The target is the putative aminoacrylate peracid reductase RutC.

Target sequence: MSQRTLISSGSPFEKTAGYSRAVVDGEFVHVSGTTGYDYSTMKMPEDVGAQVVNALETIKGALAEAGCSLLDVVRARYYVTDRNNVETVFAILGEYFGDIRPAATMVICDLIKDEMKVEIEVTARTV

Starting nanobody, numbered sequentially rather than by an antibody scheme: EVQLVESGGGLVQAGGSLRLSCVASGISLDGNLLAWYRQPPGNERDWVATIDPIDTNYADSVKGRFTVSRDNAKNTLYLQMNSLEPEDTATYYCWDRRHNIWGQGTLVTVSS

Folding the sequences together gives this model.
């Protein structure tokens, strides 16, 4: 029987929409789509690069609480609202994932609030 | 035989500092994901800090006050705890993920 551990980042949206920042289920940690909020202040920086850094730092914290790290990420998905931001986003992703190299997808799409320029979801394998 | 042994706990006044050590025997800590957890009296074990080959991460309650580090030559994991608060009172455990082993714990008591 599998046990599931739910991990929170303190976002009020988790309660409202019924989701967790991450779910530990067996060998996998599933991290929800994470945007560029600073959850200590609930502010979204204007700069897309700052949003990517905030999202990845939130993801890192959730993975660490789950007993793993970015080194364990095997799958990543990136949702970007504007093609003109792609090069900036790639540069920062390269800094974080350059030696990890997960299987990845990036798409251009709308996000649920106008201030959101990027959303990141990852899956890690814990073993 | 693989063991992790914590030390450095004790009684300290609020605002004080302690440095915890976790010495490994029978294995190398090099390249491992290592973490500190703590169990406050009567409560569940809480994550405190993680160190891996590329990064360190901290629980929000300890950011800016605690620092995790390792010394591969001494096969030792450290937790430097500054600006201690009564809420930091707990038994502190180290964990090596690769072997899924825990130390016996070291008690930290922070008095006001």
């Amino acid at each position: 029987m599998s046990q599931r551990t739910l991990i929170s980042s303190g976002s009020p949206f988790e309660k409202t929409a019924g989701y967790s920042r991450a779910v530990v289920d067996g060998e996998f940690v599933h991290v929800s789509g994470t945007t560029g909020y600073d959850y200590s202040t609930m502010k979204m920086p204007e700069d897309v690069g700052a949003q990517v850094v905030n999202a990845l730092e939130t993801i890192k914290g959730a993975l660490a609480e789950a007993g793993c790290s970015l080194l364990d990420v095997v799958r990543a998905r990136y949702y970007v609202t504007d093609r003109n931001n792609v090069e900036t986003v790639f540069a920062i992703l390269g800094e974080y994932f350059g030696d990890i190299r997960p299987a990845a997808t990036m798409v251009i799409c709308d996000l649920i609030k106008d201030e959101m320029k990027v959303e990141i979801e990852v899956t890690a394998r814990t073993v | 035989e693989v063991q992790l042994v914590e030390s450095g706990g004790g009684l300290v006044q609020a605002g004080g500092s302690l440095r915890l050590s976790c010495v490994a025997s029978g294995i190398s800590l090099d390249g491992n994901l290592l973490a500190w957890y703590r169990q406050p009296p009567g409560n569940e074990r809480d994550w405190v800090a993680t160190i891996d080959p590329i990064d360190t991460n901290y629980a929000d309650s300890v950011k800016g006050r605690f620092t995790v580090s390792r010394d591969n030559a001494k096969n030792t994991l450290y937790l430097q705890m500054n600006s201690l608060e009564p809420e930091d009172t707990a038994t502190y455990y180290c964990w090596d993920r690769r072997h899924n082993i825990w130390g016996q714990g070291t008690l930290v008591t922070v008095s006001s």

All structures and binding effects here are model predictions, so experiments might show something different.

## Round 1: Leu34Asn

Here's the deal with Leu34Asn, in the nanobody's CDR1: it is predicted to bind about as well as the starting design, our first baseline. Neither side chain keeps up any contact with the target, which probably explains why trading a greasy group for a polar one matters so little. Leu34 stays.

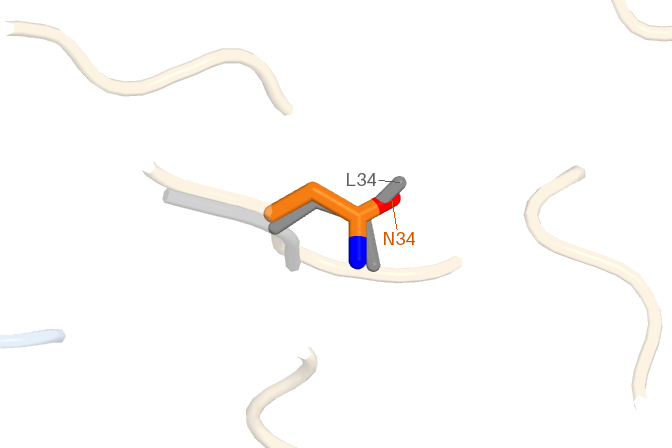
Leu34Asn has no target residue near enough to draw; close-ups show the old side chain in gray, the new one in orange and target residues in blue. Each close-up shows one of several predicted models, with close polar atoms joined by dashes; the text counts only contacts that most of the models share.

## Round 2: Thr50Asn

Thr50Asn, in CDR2, comes out level with the baseline in predicted binding. Threonine only grazes Ala64 on a target helix, while asparagine rests against it and hydrogen bonds to the backbone of the target's Cys68. Burying an amide means stripping away its water, and that cost may cancel the gain. The mutation is not kept.

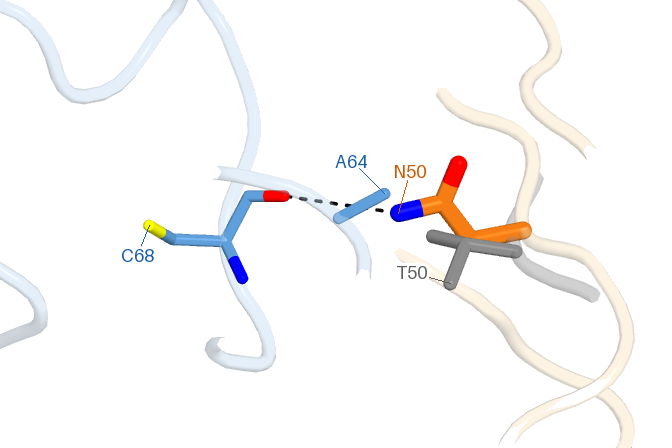
Thr50Asn beside the target's Ala64 and Cys68.

## Round 3: Ile54Phe

Judged against the baseline, Ile54Phe brings a large drop in predicted binding. The CDR2 isoleucine lies against the target's Leu71, but with phenylalanine the model cannot place the nanobody reliably. Both residues are hydrophobic, so the likely trouble is shape: a broad, rigid ring may not fit where a branched chain does.

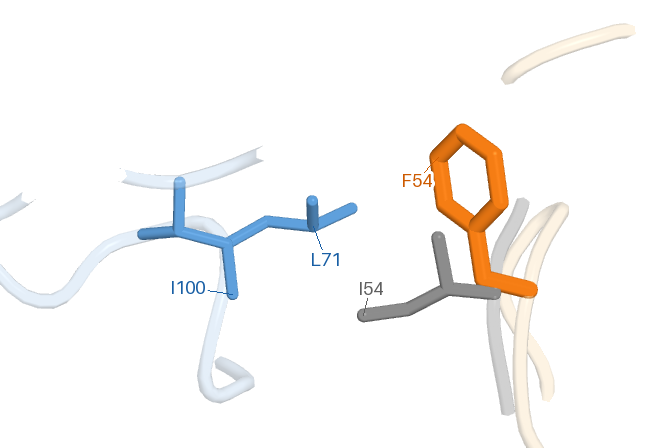
Ile54Phe with the target's Leu71 and Ile100.

## Round 4: Trp95Val

The Trp95Val variant is predicted to bind far worse. In CDR3, tryptophan covers Gly67 in a target loop, and the valine version has no dependable bound structure. Glycine leaves its backbone open for a flat ring to lie on, and valine is probably too short to do that job.

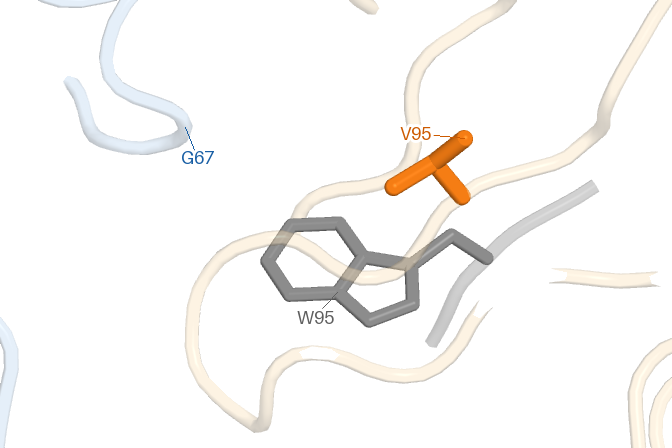
Trp95Val next to the target's Gly67.

## Round 5: Asn57Tyr

Set beside the baseline, Asn57Tyr has better predicted binding. The CDR2 asparagine touches the target's Lys60 and Ala64. Tyrosine keeps both contacts, reaches Ser69 and hydrogen bonds to the backbone of Leu70, while the nanobody's Leu33 also picks up Ser69. The ring plausibly spans the helix surface and delivers its hydroxyl to a partner that asparagine cannot reach. This becomes the baseline.

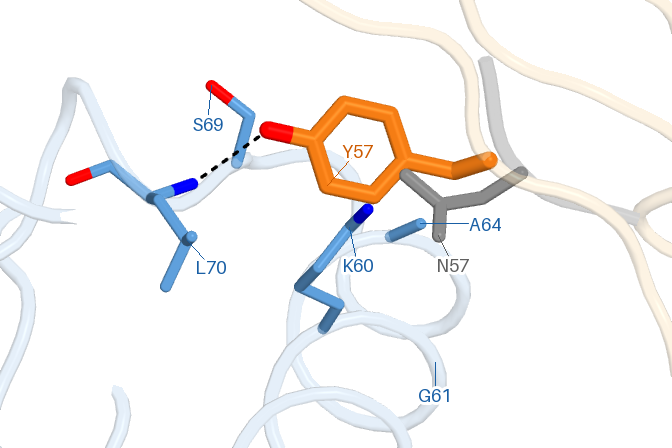
Asn57Tyr among the target's Lys60, Ala64, Ser69 and Leu70.

## Round 6: Asp52Met

Asp52Met makes predicted binding much weaker. This CDR2 aspartate hydrogen bonds to the target's Ser69 and nestles against both Ser69 and Leu71. With methionine, the model is unsure how the proteins meet. A longer, oily chain might seem a good partner for leucine, but the spot apparently needs a short, polar one that can accept serine's hydrogen bond.

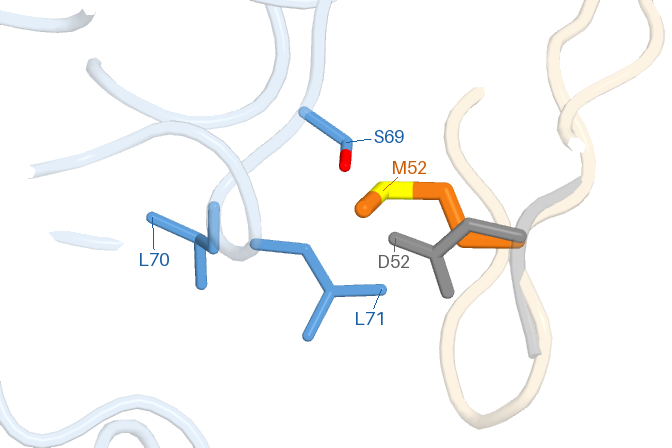
Asp52Met, laid onto the earlier design's pose, near the target's Ser69, Leu70 and Leu71.

## Round 7: Tyr57Gly

The story with Tyr57Gly is that it binds far worse in the model. Tyrosine's hydrogen bond and close contacts give way to a faint touch on the target's Ala64. The nanobody's Asp55 settles against Lys60, but its Leu33 loses Ser69 and its Asp52 loses snug contact with Ser69 and Leu71. This suggests that the tyrosine also helps seat its neighbors.

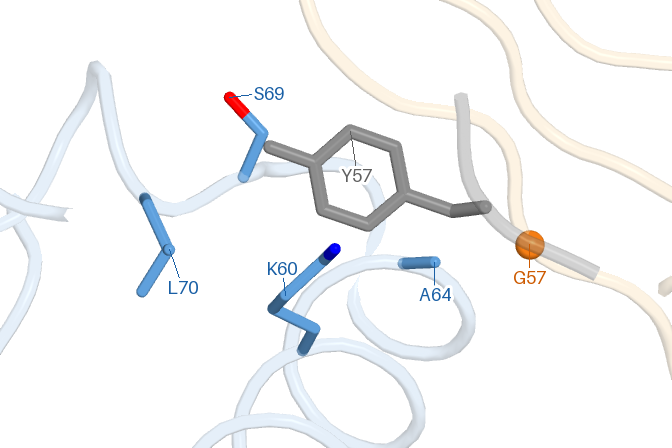
Tyr57Gly with the target's Lys60, Ala64, Ser69 and Leu70.

## Round 8: Leu33Ala

Compared with the baseline, Leu33Ala is judged a much poorer binder by the model. Leucine reaches from CDR1 to Cys68 and Ser69 in the target's loop, and the alanine variant gives no trustworthy complex. A lone methyl group probably leaves a gap where leucine fills the space.

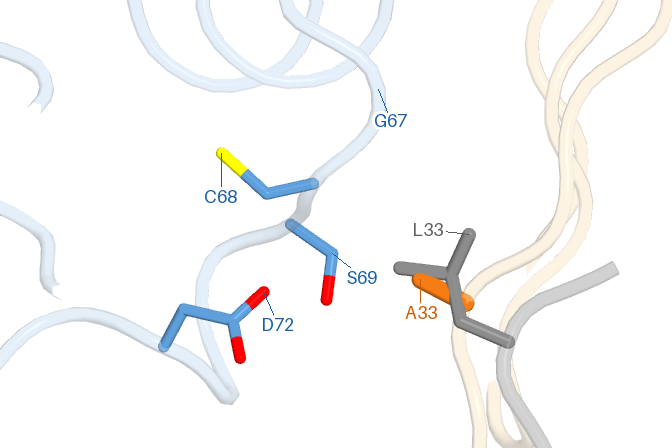
Leu33Ala by the target's Gly67, Cys68, Ser69 and Asp72.

## Round 9: Thr50Val

Judged against the baseline, Thr50Val improves predicted binding. Valine is nearly threonine's shape, with a methyl in place of the hydroxyl, and it turns a glancing touch on the target's Ala64 into a solid contact. Asparagine reached Ala64 too without helping, so the benefit likely comes from meeting alanine with a nonpolar surface. Val50 joins Tyr57 in the baseline.

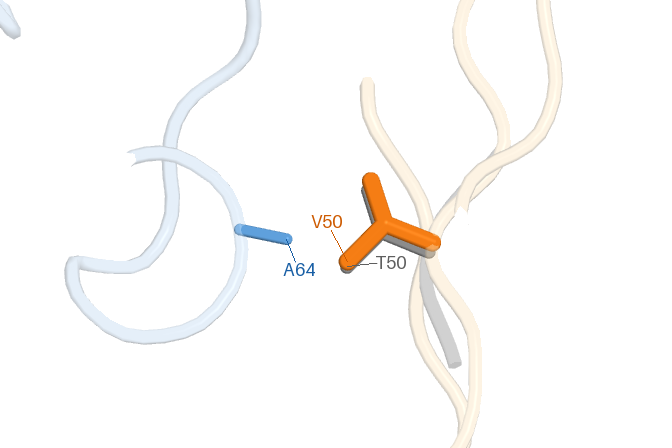
Thr50Val facing the target's Ala64.

## Round 10: Tyr57Phe

Tyr57Phe is expected to bind far worse. Removing just the hydroxyl costs the hydrogen bond to the target's Leu70 backbone. The ring now lies against Lys60 and Gly61, losing Ala64 and Ser69, and the nanobody's Asp52 fits less closely against Ser69. The hydroxyl seems to be the tether that holds the ring in place.

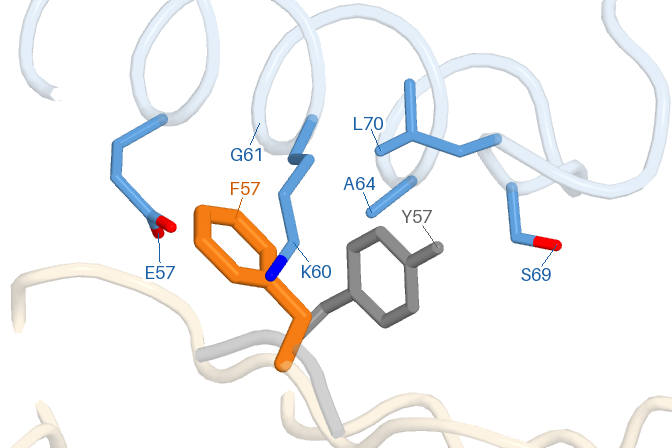
Tyr57Phe near the target's Lys60, Gly61, Ala64, Ser69 and Leu70.

## Round 11: Tyr57Asp

Weighed against the baseline, Tyr57Asp shows much poorer predicted binding. Where tyrosine bridges the target's Lys60, Ala64, Ser69 and Leu70, aspartate leaves the model without a convincing arrangement. A negative charge near Lys60 sounds attractive, but it probably cannot replace the ring's surface and reach.

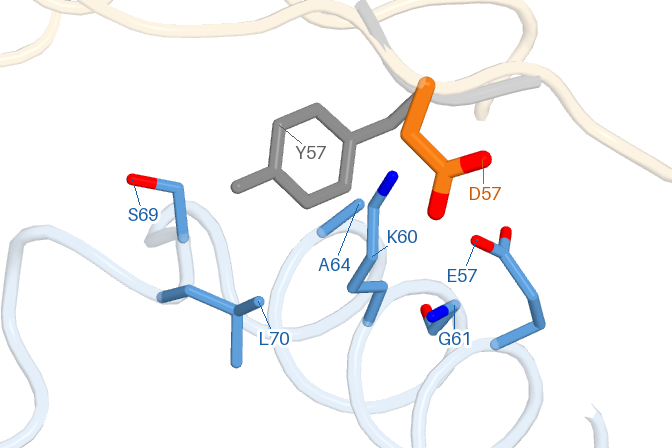
Tyr57Asp with the target's Glu57, Lys60, Ala64, Ser69 and Leu70.

## Round 12: Leu33Ile

Leu33Ile lowers predicted binding. Leucine sits firmly against the target's Cys68 and Ser69, whereas isoleucine merely brushes Ser69 and Asp72. The two have identical atoms, but isoleucine branches closer to the backbone. Together with the alanine result, this suggests that the loop needs bulk at the far end of the side chain.

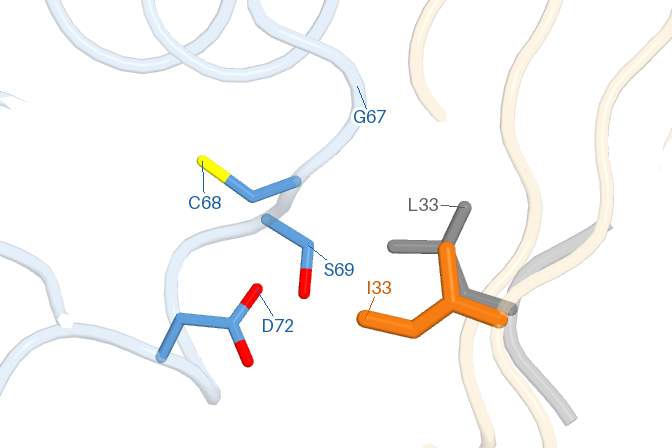
Leu33Ile alongside the target's Gly67, Cys68, Ser69 and Asp72.

## Round 13: Thr56Met

As for Thr56Met, it binds about the same in the model. Both threonine and methionine at this CDR2 position only skim the target's Lys60, so the extra length apparently finds nothing to hold. The baseline keeps Thr56.

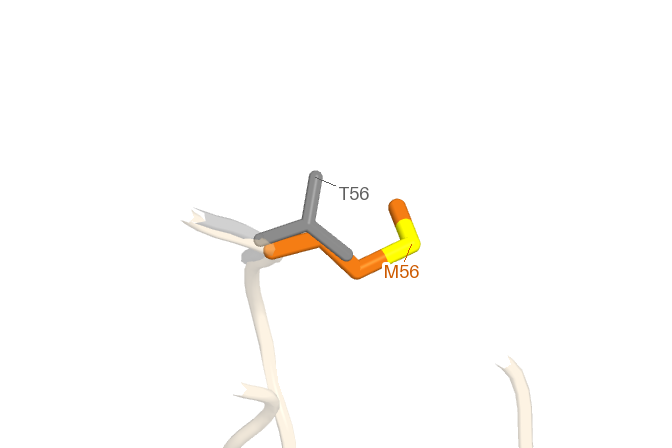
Thr56Met, with no target residue close enough to be drawn.

## Round 14: Arg97Tyr

Next to the baseline, Arg97Tyr is rated far worse for predicted binding. The CDR3 arginine forms a salt bridge with the target's Asp72 and a hydrogen bond to the backbone of Gly67. With tyrosine, no reliable binding geometry emerges. It can donate a hydrogen bond but has no positive charge, so it is unlikely to serve both partners.

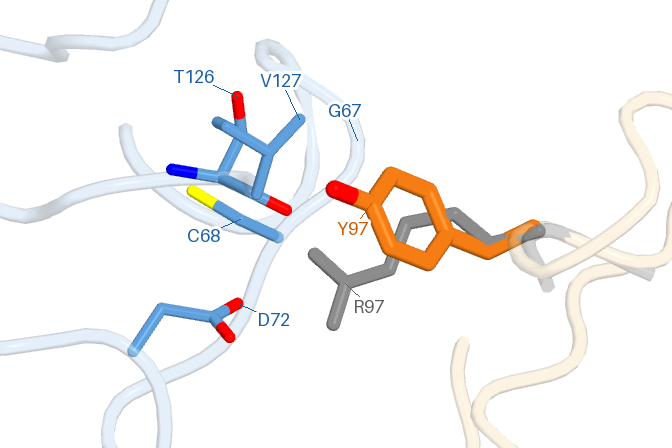
Arg97Tyr, laid onto the earlier design's pose, near the target's Gly67, Cys68 and Asp72.

## Round 15: Asp55Phe

Judged against the baseline, Asp55Phe strengthens predicted binding. The CDR2 aspartate's salt bridge with the target's Lys60 disappears, and phenylalanine instead leans on Leu70 and Tyr96, both in target helices. The backbone of the nanobody's Thr56 gains a hydrogen bond to Lys60, while its Ile54 loses touch with Ile100.

Salt bridges on a protein surface compete with water and are often worth little. Covering a hydrophobic patch, with lysine still given a partner, seems the better trade. Phe55 is carried forward with Val50 and Tyr57.

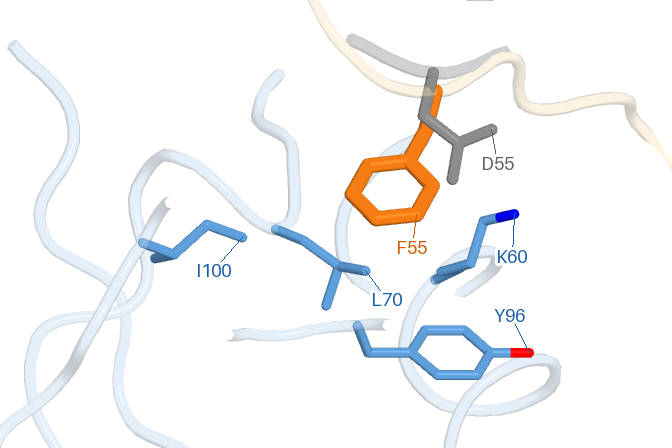
Asp55Phe among the target's Lys60, Leu70, Tyr96 and Ile100.

## Round 16: Tyr57Gln

The Tyr57Gln variant is predicted to bind much more weakly. Glutamine contacts the target's Lys60, Gly61 and Ala64, but misses Ser69 and the hydrogen bond to Leu70. The nanobody's Leu33 and Phe55 pick up Gly67 and Ile100 respectively, yet Leu33 and Asp52 ease away from Ser69, and Pro53 loses Leu71. A flexible amide appears unable to stand in for a hydroxyl on a rigid ring.

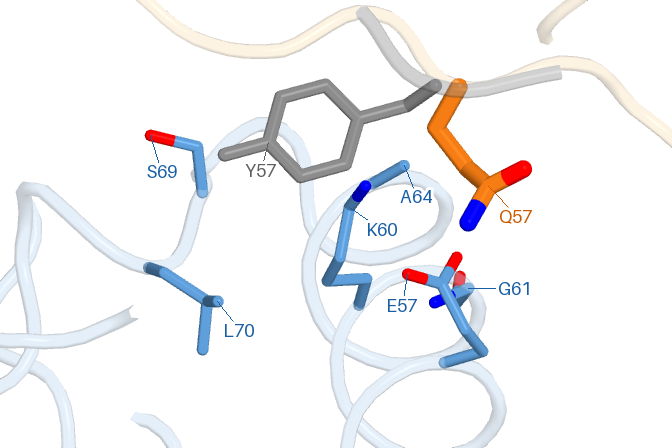
Tyr57Gln beside the target's Lys60, Gly61, Ala64, Ser69 and Leu70.

## Round 17: Phe55Ser

Compared with the baseline, Phe55Ser has far weaker modelled binding. Phenylalanine's contacts with the target's Leu70 and Tyr96 vanish, and serine makes no lasting ones. On the nanobody, Thr56 loses its hydrogen bond to Lys60 and Asp52 its close fit to Ser69, while Tyr57 trades Ala64 for more contact with Leu70 and Ile54 regains Ile100. The gain in round 15 therefore seems to come from the ring, rather than simply from removing a charge.

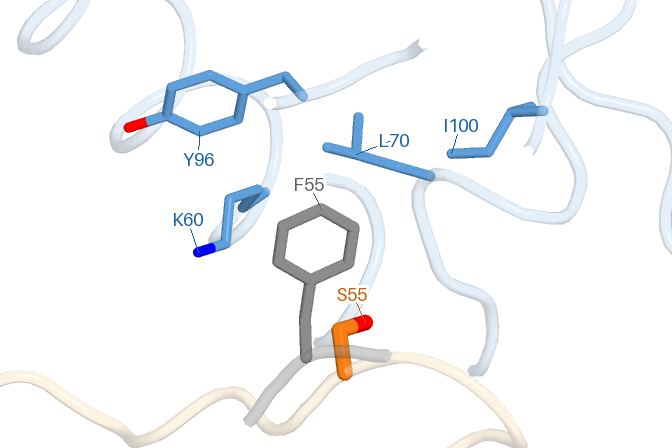
Phe55Ser with the target's Lys60, Leu70, Tyr96 and Ile100.

## Round 18: Tyr57Asp

Tyr57Asp, now on a baseline carrying Phe55, again sharply reduces predicted binding. Tyrosine's contacts, from the target's Lys60 across to Leu70, give way to a complex the model cannot settle on. The added hydrophobic contact at position 55 apparently cannot make up for losing the tyrosine.

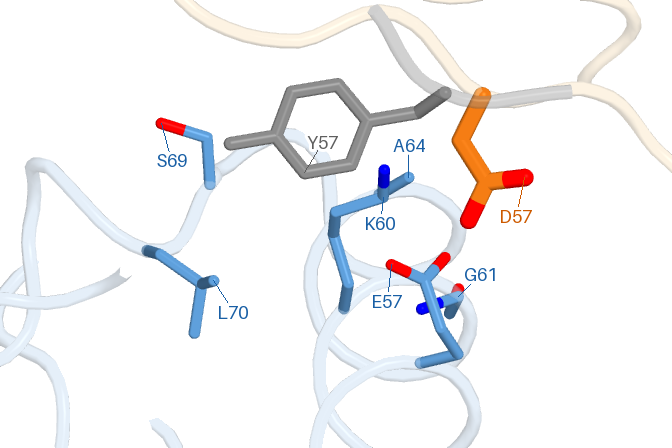
Tyr57Asp near the target's Glu57, Lys60, Ala64, Ser69 and Leu70.

## Round 19: Arg97His

Here's how Arg97His fares: it is predicted to bind far worse. Arginine links the target's Asp72 and Gly67 backbone, while the histidine variant's placement is uncertain. Histidine is shorter and mostly uncharged at neutral pH, so, like tyrosine, it probably cannot supply the charge and reach this spot calls for.

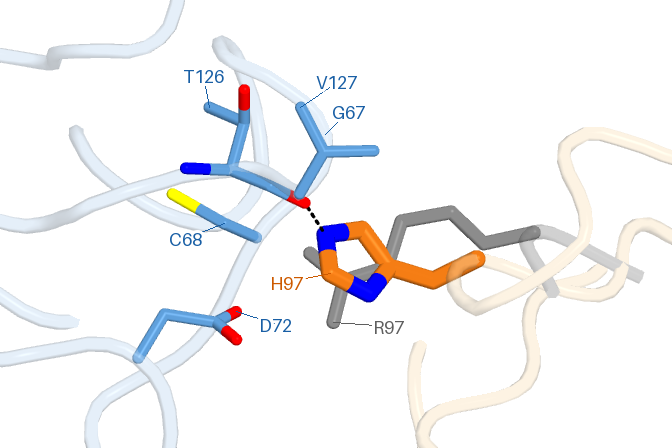
Arg97His by the target's Gly67, Cys68 and Asp72.

## What this target wants

The best design overall carries Thr50Val, Asp55Phe and Asn57Tyr. It is predicted to bind far better than the starting nanobody, and its interface is modelled with confidence.

Final sequence: EVQLVESGGGLVQAGGSLRLSCVASGISLDGNLLAWYRQPPGNERDWVAVIDPIFTYYADSVKGRFTVSRDNAKNTLYLQMNSLEPEDTATYYCWDRRHNIWGQGTLVTVSS

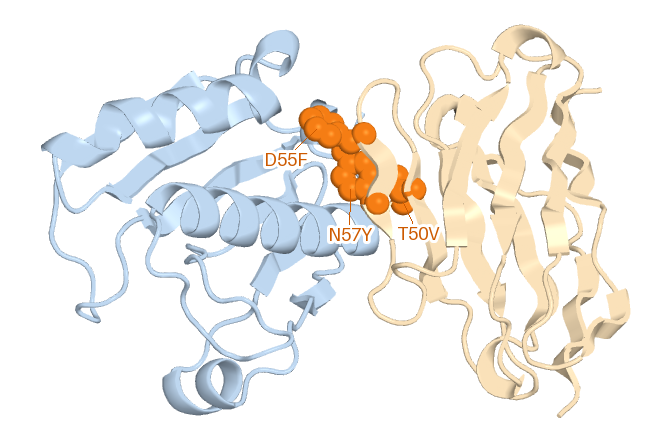
The final complex, with the target in pale blue, the nanobody in pale orange and the side chains that differ from the start as orange spheres.

The predictions favor a nanobody that grips the target's Gly67–Ser69 loop and the helices around it, largely through CDR2. Position 57 wants tyrosine, seemingly for both its ring and its hydrogen bond to the target's Leu70 backbone. Position 55 favors a hydrophobic ring against the target's Leu70 and Tyr96, and position 50 a small nonpolar group against Ala64.

The model also prefers two polar anchors left intact: the nanobody's Asp52, bonded to Ser69, and its Arg97, bridging Asp72 and the Gly67 backbone. Around them, shape appears decisive, with the nanobody's Leu33 against Cys68 and Ser69, Ile54 against Leu71, and Trp95 over Gly67. Its Trp47 and Pro53 also touch the target but are untested, and the single swaps at positions 34 and 56 make little predicted difference.

The predictions argue against shrinking the nanobody's side chains at 33, 55, 57 or 95, putting a ring at 54, or giving up the polar anchors. Even swaps that look conservative, such as Tyr57Phe and Leu33Ile, cost predicted binding, and an extra hydrogen bond, as with Thr50Asn, is no guarantee of a gain.